Study questions on a helical minibinder for an EthD domain-containing protein

The target is an EthD domain-containing protein from Pseudomonadota, and the sequence shown may be one domain of it. Residues on both chains are numbered in order along the sequence given.

Target sequence: MVKVCGNYRWKDGARFDQVYYRTEHMRITRELLLPLGLQRLESDETQSAGEPKPGAIVASSNAYFLSLAAAQAALTLAGAKLLVDVPNFTDINPEIHVCAVTRQYHVGE

The site lies mostly on target helices, running from Ala69 to Pro87. Much of it is small or greasy: Ala69, Ala70, Ala73, Leu75, Leu77, Ala80, Leu83 and Val84. Polar or charged points sit among these, namely Gln72, Thr76 and Lys81. Loop residues Pro35, Leu36, Asn93 and Pro94 and strand residue Val98 lie at the edges.

The binder is a 69-residue minibinder whose tested positions fall on two helices, called helix 1 and helix 2 here.

Starting design: NSSDARGEKRKSLEEFIASHSEIFRSLQKRIKELLQNAKDEEEREKAIELAEQVSKLIDEMVEDYEKNQ

The predicted pose of the binder on its target:
């Protein structure tokens, strides 16, 4: 299992629309990636009191694929289309990482 | 295409895309820079148009690859 991680780090004066991100952007992302072998999609919103500090991650996403080749193909095929939507919710430039999922545990049997 | 033949073509396409991924990630990085540095809506729209052109180029390249299989 390989995942593509997108992270948004706060900067002074940034704009981040959490509602658009978790709703419209995730809908677009699912639609683009599902035919490209998407296995799982998550979006995250950092939970903290008060204004975010510069450098803190305020939002992130994880898109899971069966292989590195599938994840890289998905980024290549859909990446520009996803970047077009980013200004609709933020002026933060996302950090993109491709990670091997080396271990997963589920609580219980 | 059968389900097995489709699976083989999908793997071959993934390998083809992986061999070109550095060029396209470089283009995607340039698009991100243009969007980040846009001073007004006009500059933002030009960056979006470039992104759409890159997406169309990728789609055409994939179509041409699939026709030649």
């Amino acid at each position: 299992m390989v995942k593509v991680c997108g992270n948004y780090r706060w900067k002074d004066g940034a704009r981040f629309d959490q509602v658009y991100y978790r709703t419209e952007h995730m809908r677009i992302t699912r639609e683009l990636l599902l035919p490209l072998g998407l296995q799982r999609l998550e979006s995250d919103e950092t939970q903290s009191a008060g204004e975010p500090k510069p450098g803190a991650i305020v939002a992130s996403s994880n898109a899971y694929f069966l292989s590195l080749a599938a994840a890289q193909a998905a980024l290549t095929l859909a990446g520009a289309k996803l970047l077009v939507d980013v200004p609709n919710f933020t002026d933060i430039n996302p950090e993109i990482h491709v990670c091997a999922v080396t271990r997963q545990y589920h609580v219980g049997e | 295409n059968s389900s097995d033949a489709r699976g083989e073509k999908r793997k071959s396409l993934e390998e083809f895309i992986a061999s070109h991924s550095e060029i396209f990630r470089s283009l995607q990085k340039r698009i991100k820079e243009l969007l980040q540095n846009a001073k007004d809506e006009e500059e933002r729209e030009k960056a979006i148009e470039l992104a759409e052109q890159v997406s169309k180029l990728i789609d055409e390249m994939v179509e041409d690859y699939e026709k030649n299989q």

Structures and outcomes here are computed, not measured, so experiments might show different effects on binding. The starting design has no reliable modelled placement on the target. It serves as the first reference, and a variant replaces the reference only when it is predicted to bind more tightly. Try to answer each question before reading on.

What happens to the starting design with Arg10Gln/Ile48Ser/Ala51Val, one swap on helix 1 and two on helix 2?

Prediction: the variant is predicted to bind more weakly, and the reference stays. Neither design has a dependable pose, so there are no contacts to compare. Ile48Ser replaces a greasy side chain with a small polar one, which may suit a largely nonpolar site less well, but the three swaps cannot be separated.

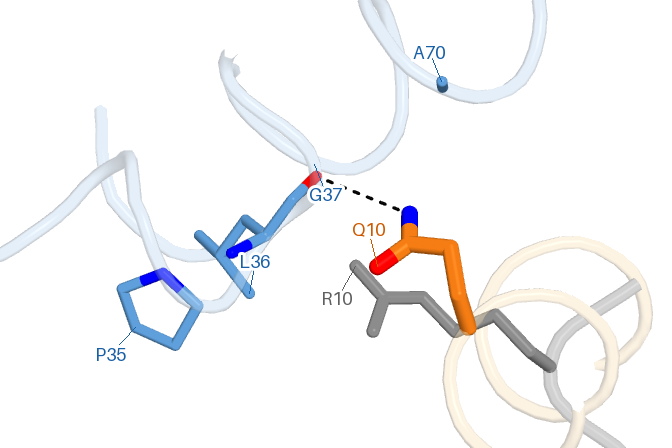
Close-up of Arg10Gln, with the old side chain gray, the new one orange and target residues Pro35, Leu36, Gly37 and Ala70 blue. These views use one predicted model apiece and draw its polar contacts as dashes; the text goes by what most predictions agree on, which may be fewer bonds.

What if the same reference takes Ile31Ser on helix 1 and Ala51Leu on helix 2?

Prediction: predicted binding is reduced, so the reference is kept. Again no trustworthy pose exists before or after. Serine gives up the greasy character of Ile31 while leucine adds bulk at position 51. Either change could plausibly contribute, and the pair does not show which.

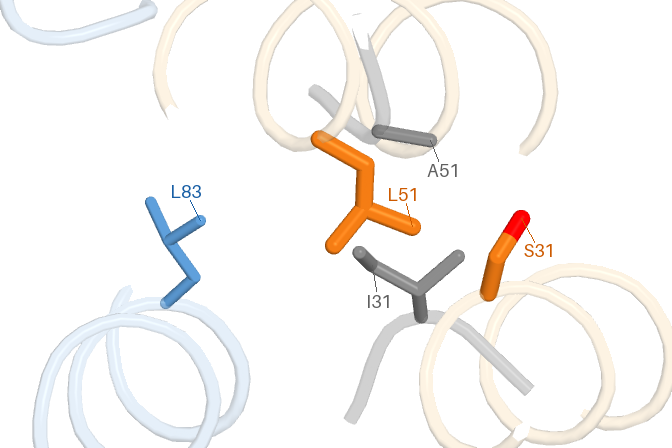
Close-up of Ala51Leu and Ile31Ser, the old binder laid onto the new pose, with target residue Leu83.

How does Glu14Met/Ala18Met/Ile31Tyr, all on helix 1, compare with the starting design?

Prediction: predicted binding is essentially unchanged, and the reference stays. The swaps trade a negative charge for a greasy side chain, enlarge a small one and introduce an aromatic ring. With no reliable placement for either design, the contacts cannot say whether these changes are individually neutral or offset one another.

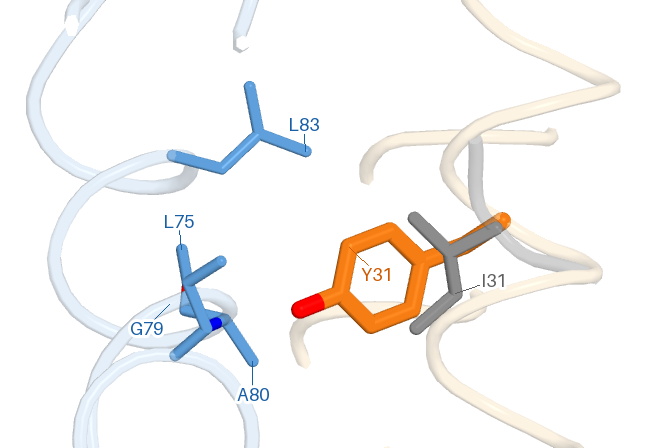
Close-up of Ile31Tyr, the old binder laid onto the new pose, with target residues Leu75, Gly79, Ala80 and Leu83.

What does Phe24Arg/Lys32Glu do, placing a positive charge at one helix 1 position and reversing the charge at another?

Prediction: the predicted effect is negative, and the variant is not carried forward. The model places neither design with confidence. Arginine is charged where phenylalanine is aromatic and greasy, which may be a poor exchange for this site, but the charge reversal at position 32 could matter as well.

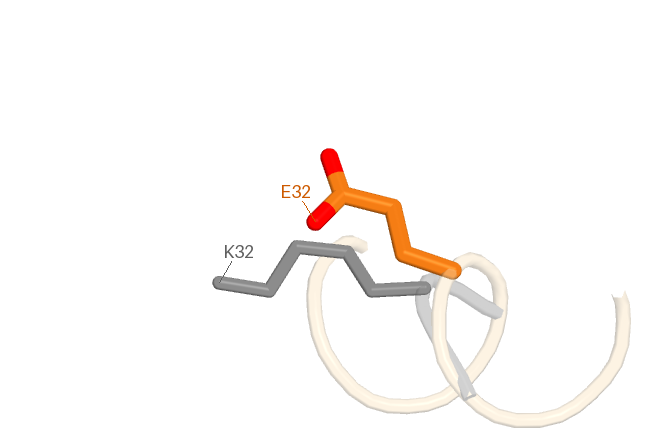
Close-up of Lys32Glu, the old binder laid onto the new pose, with no target residue close enough to be drawn.

Can Ser55Tyr, a single swap on helix 2, improve the starting design?

Prediction: this is a poorer predicted binder, and the reference remains. Only one residue changes, so the loss belongs to this swap. Tyrosine is far larger than serine, and its bulk may be hard to accommodate, although without a dependable pose no contact confirms that.

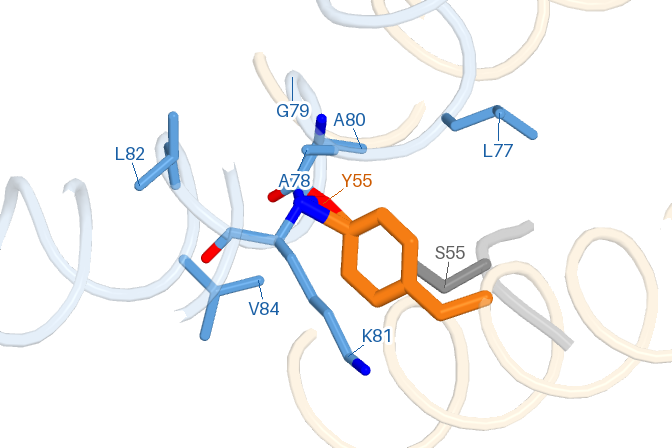
Close-up of Ser55Tyr, with target residues Leu77, Ala78, Gly79, Ala80, Lys81, Leu82 and Val84.

And Ile31Arg, a lone swap on helix 1?

Prediction: the swap is predicted to be harmful, and the starting design stays in place. A greasy side chain becomes a long, positively charged one, and that change in polarity is a likely reason. The lack of a reliable pose leaves the idea untested by contacts.

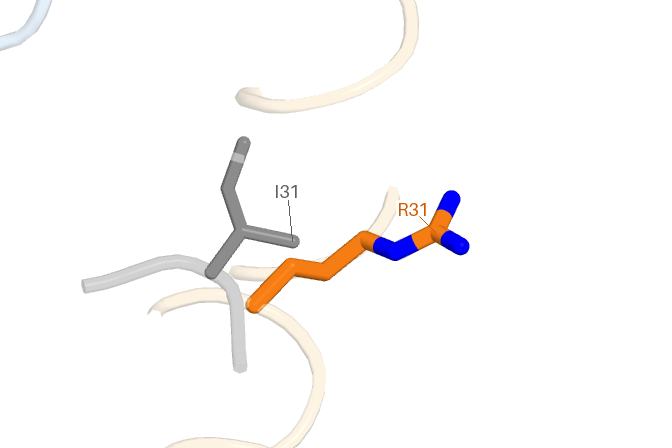
Close-up of Ile31Arg, the old binder laid onto the new pose, with no target residue close enough to be drawn.

What follows from Ile17Leu/Ile31Val, two exchanges of one greasy side chain for another on helix 1?

Prediction: the variant is predicted to bind more tightly and becomes the new reference. It also has a modelled pose with contacts to read. The binder's Leu17 rests against the target's Ala73 and Leu77, while Val31 makes only light contact with Leu83. Keeping both positions greasy seems compatible with this surface, but the credit cannot be divided between the two swaps.

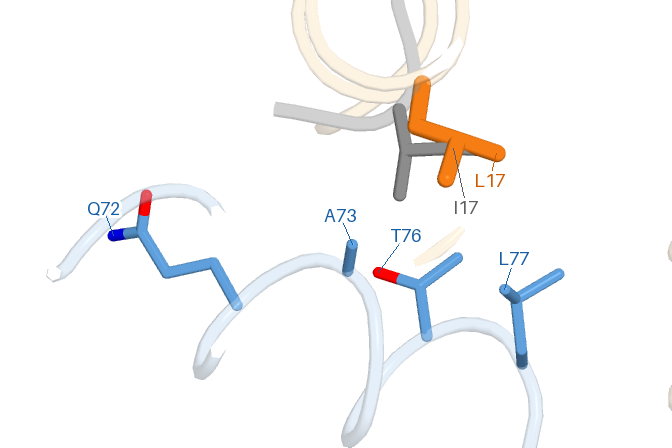
Close-up of Ile17Leu, with target residues Gln72, Ala73, Thr76 and Leu77.

Starting from this new reference, what does Leu35Ala/Gln36Ile/Val62Ala do, with two swaps near the end of helix 1 and one on helix 2?

Prediction: predicted binding is greatly reduced, and the reference stays. Before the change, the binder's Leu35 sits against the target's Leu83, Gln36 against Asn93, and Val62 lightly against Leu77. Afterwards the reliable pose is gone. Alanine offers less greasy surface than leucine or valine, a likely part of the loss, though the swaps are not separated.

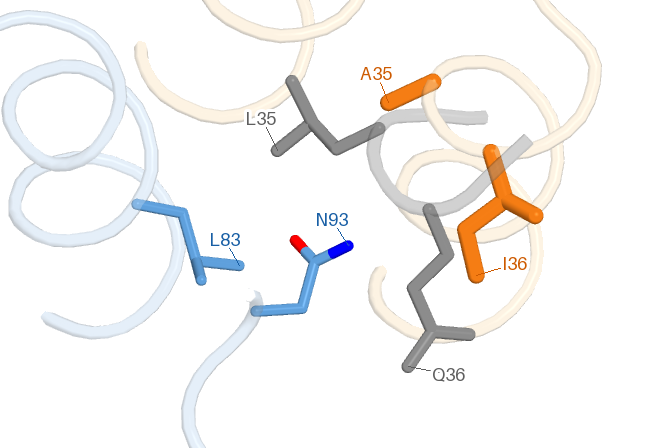
Close-up of Leu35Ala and Gln36Ile, the variant laid onto the earlier design's pose, with target residues Leu83 and Asn93.

What does Ile58Leu do on helix 2, where one greasy side chain replaces another of similar size?

Prediction: the variant is predicted to bind more weakly and is set aside. In the reference, the binder's Ile58 lies against the target's Thr76 and Leu77. With leucine, no dependable pose remains. The contacts do not explain why so mild a swap costs this much.

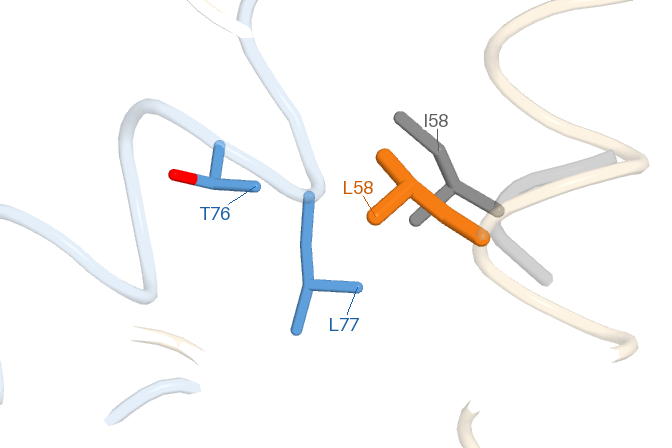
Close-up of Ile58Leu, with target residues Thr76 and Leu77.

What if the same residue is cut down instead, by Ile58Ala?

Prediction: this is a far better predicted binder, and it becomes the reference. The smaller side chain keeps its contact with the target's Leu77 but leaves Thr76. Elsewhere, the binder's Glu14 now meets Ala70, Ala18 meets Ala69, and the backbone of Leu17 hydrogen-bonds to Thr76. Contacts from Gln28 to the backbone of Thr76, from Gln36 to Asn93 and from Arg44 to Pro87 disappear. The gain belongs to this single swap, and the smaller size may let the helices settle better on the target.

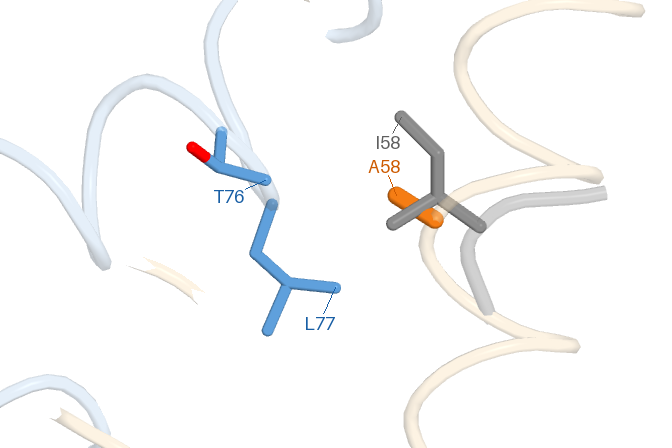
Close-up of Ile58Ala, with target residues Thr76 and Leu77.

Does removing a positive charge from helix 1 with Lys29Gln matter?

Prediction: the swap is predicted to be harmless, leaving binding about the same, and the reference is retained. Neither the lysine nor the glutamine holds a steady contact with the target, which fits the absence of any clear effect.

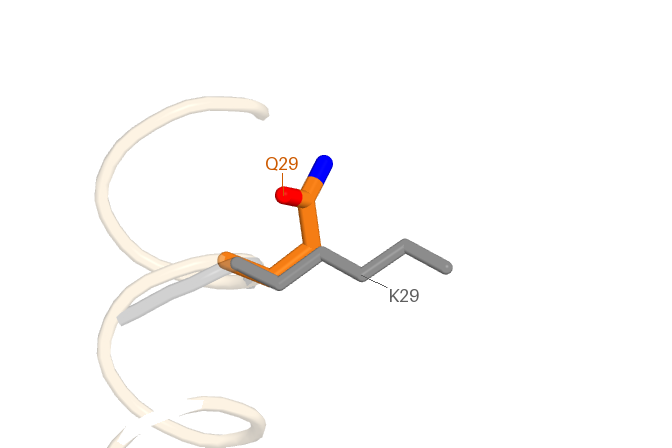
Close-up of Lys29Gln, with no target residue close enough to be drawn.

How does the reference respond to Glu14Asp/Phe24His, both on helix 1?

Prediction: the predicted effect is strongly negative, and the variant is dropped. In the reference, the binder's Glu14 touches the target's Ala69 and Ala70, and Phe24 lies against Thr76. The variant has no reliable pose. Histidine is smaller and more polar than phenylalanine, which may weaken that position, but this pair alone cannot assign the blame.

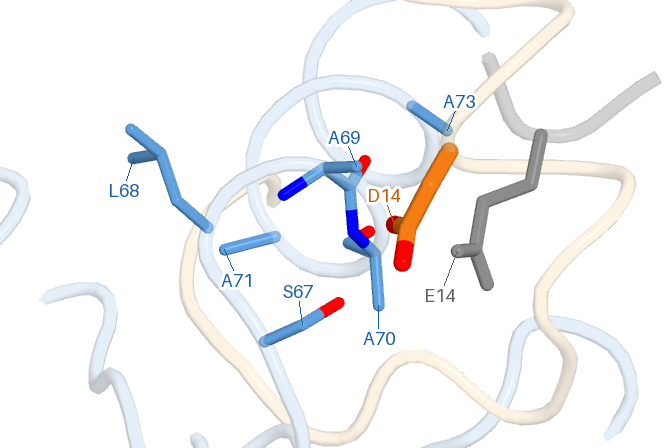
Close-up of Glu14Asp, the variant laid onto the earlier design's pose, with target residues Ser67, Leu68, Ala69, Ala70, Ala71 and Ala73.

What about Lys29Gln/Asp59Glu, which pairs a swap on helix 1 with a charge-preserving one on helix 2?

Prediction: predicted binding is about the same, so the reference stays. Both Asp59 and Glu59 form a salt bridge with the target's Lys81, as their shared negative charge allows, and position 29 has no steady contact either way. Ala18 gains contact with Gln72 and Leu35 with Leu83, while backbone hydrogen bonds from Leu17 to Thr76 and from Lys32 to Asn93 are lost.

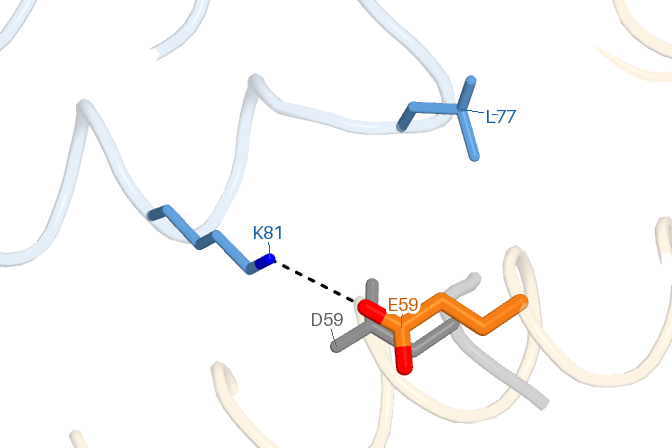
Close-up of Asp59Glu, with target residues Leu77 and Lys81.

What does Leu35Val/Ser55Glu do, shortening a greasy side chain on helix 1 and adding a negative charge on helix 2?

Prediction: this is a much poorer predicted binder, and the reference holds. The binder's Leu35 had rested against the target's Pro87 and Ser55 against Lys81, but the variant loses its dependable pose. Valine's smaller size may cost contact at position 35. A negative charge near Lys81 would not be expected to hurt by itself, so the role of Ser55Glu stays unclear.

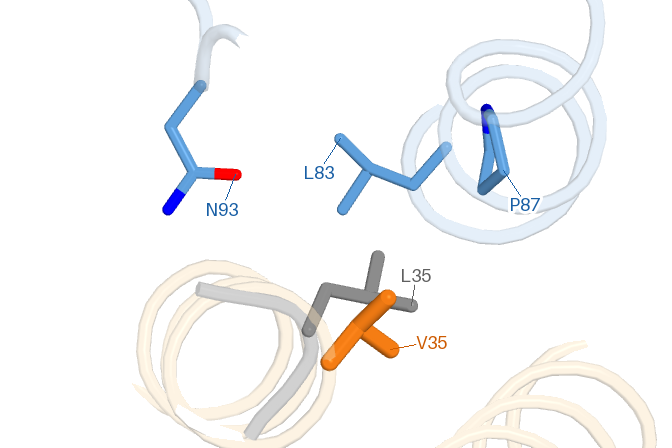
Close-up of Leu35Val, the variant laid onto the earlier design's pose, with target residues Leu83, Pro87 and Asn93.

Can larger side chains on helix 1, through Ala18Leu/Ser21Tyr, improve the reference?

Prediction: predicted binding is reduced, and the variant is not kept. Yet both new side chains touch more of the target: Leu18 meets Gln72 as well as Ala69, and Tyr21 meets Leu75 as well as Gln72. Arg25 also gains contact with Leu75, but loses its hydrogen bond to the backbone of Ile96, and Gln36 loses one to Asn93. The added bulk may come at the expense of these polar contacts.

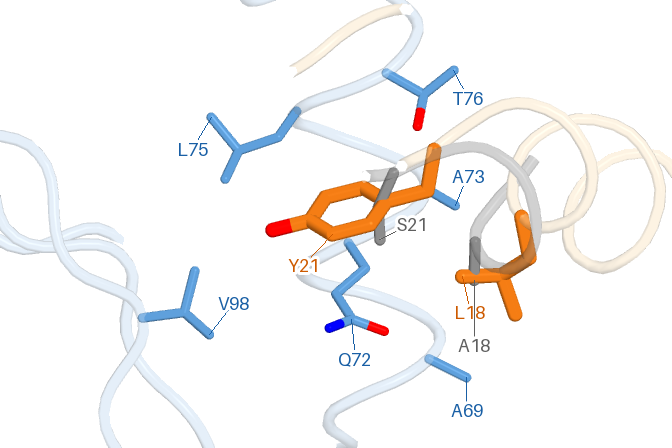
Close-up of Ser21Tyr and Ala18Leu, with target residues Ala69, Gln72, Ala73, Leu75, Thr76 and Val98.

What happens with Lys32Phe/Ser55Ala/Asp59Phe, which removes two charges and one hydroxyl group?

Prediction: the variant is predicted to bind more weakly, leaving the reference in place. Phe32 still touches the target's Leu83, Asn93 and Pro94, and adds Val86, but both hydrogen bonds made by Lys32 vanish: one from its backbone to Asn93, one from its side chain to the backbone of Pro94. Phe59 trades the salt bridge with Lys81 for contact with Leu77, while Ala55 still meets Lys81. Lost polar contacts are a plausible reason, shared among the swaps.

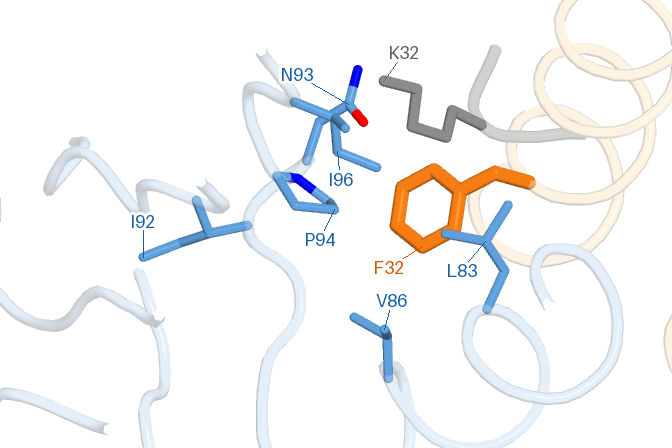
Close-up of Lys32Phe, with target residues Leu83, Val86, Ile92, Asn93, Pro94 and Ile96.

How does Arg25Val/Val54Asn fare, with a charge removed from helix 1 and a polar group added to helix 2?

Prediction: the predicted effect is strongly negative, and the reference stays. Arg25 had a side-chain hydrogen bond to the backbone of the target's Ile96, which valine's nonpolar side chain cannot make. Val54 had rested against Ala80, where asparagine makes only slight contact. Lys32 also loses its contact with Asn93. Both swaps weaken local contacts, so neither can be singled out.

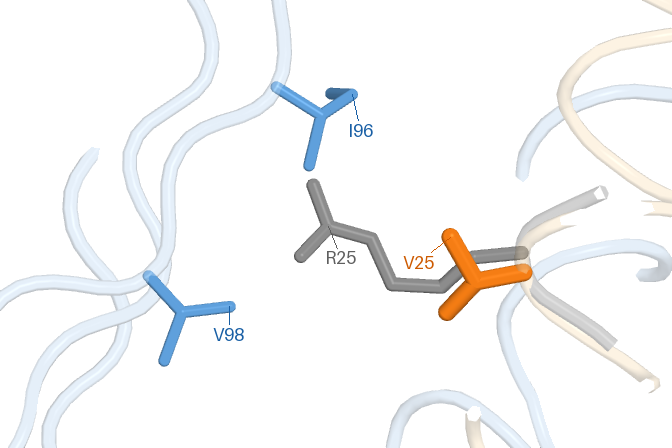
Close-up of Arg25Val, with target residues Ile96 and Val98.

What does Arg10Ala/Phe24Tyr/Ala58Val do, with two swaps on helix 1 and one on helix 2?

Prediction: predicted binding is far weaker, and the variant is left behind. Alanine cannot replace the side-chain hydrogen bond from Arg10 to the backbone of the target's Pro35. Tyr24 has no steady contact where Phe24 met Thr76. Val58 still touches Leu77, as Ala58 did, and Arg25 loses its hydrogen bond to the backbone of Ile96. The loss cannot be shared out among the three swaps.

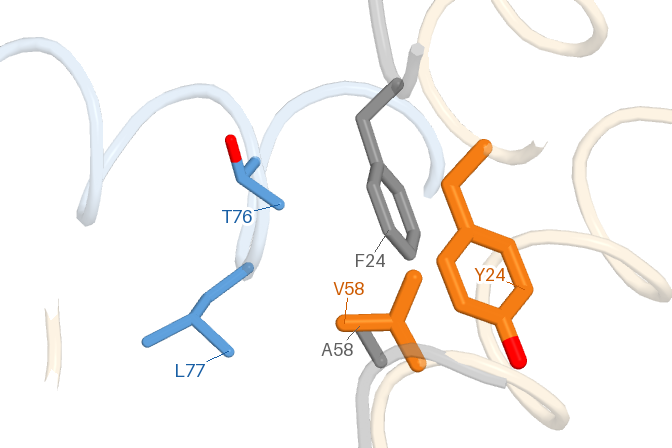
Close-up of Ala58Val and Phe24Tyr, with target residues Thr76 and Leu77.

What does Glu14Asp/Leu17Ile/Glu52Asp do to the reference, with two swaps on helix 1 and one on helix 2?

Prediction: the variant is predicted to bind more tightly and becomes the new reference. Asp14 keeps the target's Ala69 and Ala70 and adds Ala73. Ile17 keeps Ala73 and Thr76 and adds Leu77, though the backbone hydrogen bond to Thr76 goes. Position 52 has no steady contact before or after. Gln28 regains a side-chain hydrogen bond to the backbone of Thr76, and Leu35 meets Leu83. Against this, Arg25 loses the backbone of Ile96, Lys32 its backbone bond to Asn93, and Asp59 its salt bridge with Lys81. The fuller contacts at 14 and 17 may help, but the swaps are not isolated.

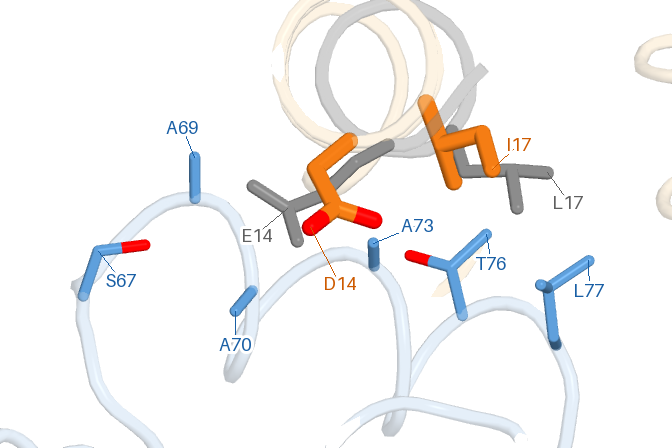
Close-up of Glu14Asp and Leu17Ile, with target residues Ser67, Ala69, Ala70, Ala73, Thr76 and Leu77.

This reference is the best design overall, predicted to bind far more tightly than the start and with a confident modelled interface. It differs from the start by Glu14Asp, Ile31Val, Glu52Asp and Ile58Ala, since position 17 has returned to isoleucine.

Final design: NSSDARGEKRKSLDEFIASHSEIFRSLQKRVKELLQNAKDEEEREKAIELADQVSKLADEMVEDYEKNQ

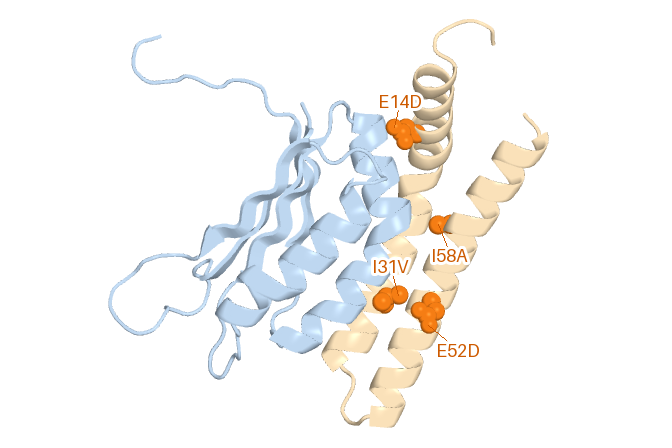
The whole final complex, with the target pale blue, the binder pale orange and the side chains that differ from the start shown as orange spheres.

What does this target want from a binder? The predictions favor two helices that set small and greasy side chains against the target's helical surface, with polar groups at chosen points.

On helix 1, Ile17 lies against the target's Ala73, Thr76 and Leu77, Phe24 against Thr76, and Leu35 against Leu83 and Pro87. These positions appear to want greasy side chains. Every swap tried at Phe24 or Leu35 accompanies a loss, though always alongside other swaps. Ala18 fits beside Ala69 and Gln72, and enlarging it has brought no predicted gain. Asp14 is accepted beside the small alanines, at least in the final combination.

On helix 2, Ala58 gives the clearest lesson: alanine is far better than isoleucine when changed alone, and leucine is worse than isoleucine. Small size is favored there. Ala51 and Val54 meet Ala80, Ile48 meets Val84, and Ser55 meets Lys81. At Ser55, tyrosine alone is harmful.

Polar side chains matter around these contacts. Arg25 hydrogen-bonds to Gln72, Gln28 to the backbone of Leu75 and Thr76, Lys32 to the backbone of Pro94, and Gln36 to Asn93. Removing Arg25, Lys32 or Gln36 coincides with weaker predicted binding, always in company with other swaps. The salt bridge from Asp59 to Lys81 seems optional, since the best design lacks it, and Lys29 can become glutamine at no clear predicted cost.

What the predictions advise against is bulk at positions 55 and 58, charge at position 31, and trading polar contacts for extra greasy surface. More contact at one residue does not guarantee a better predicted binder.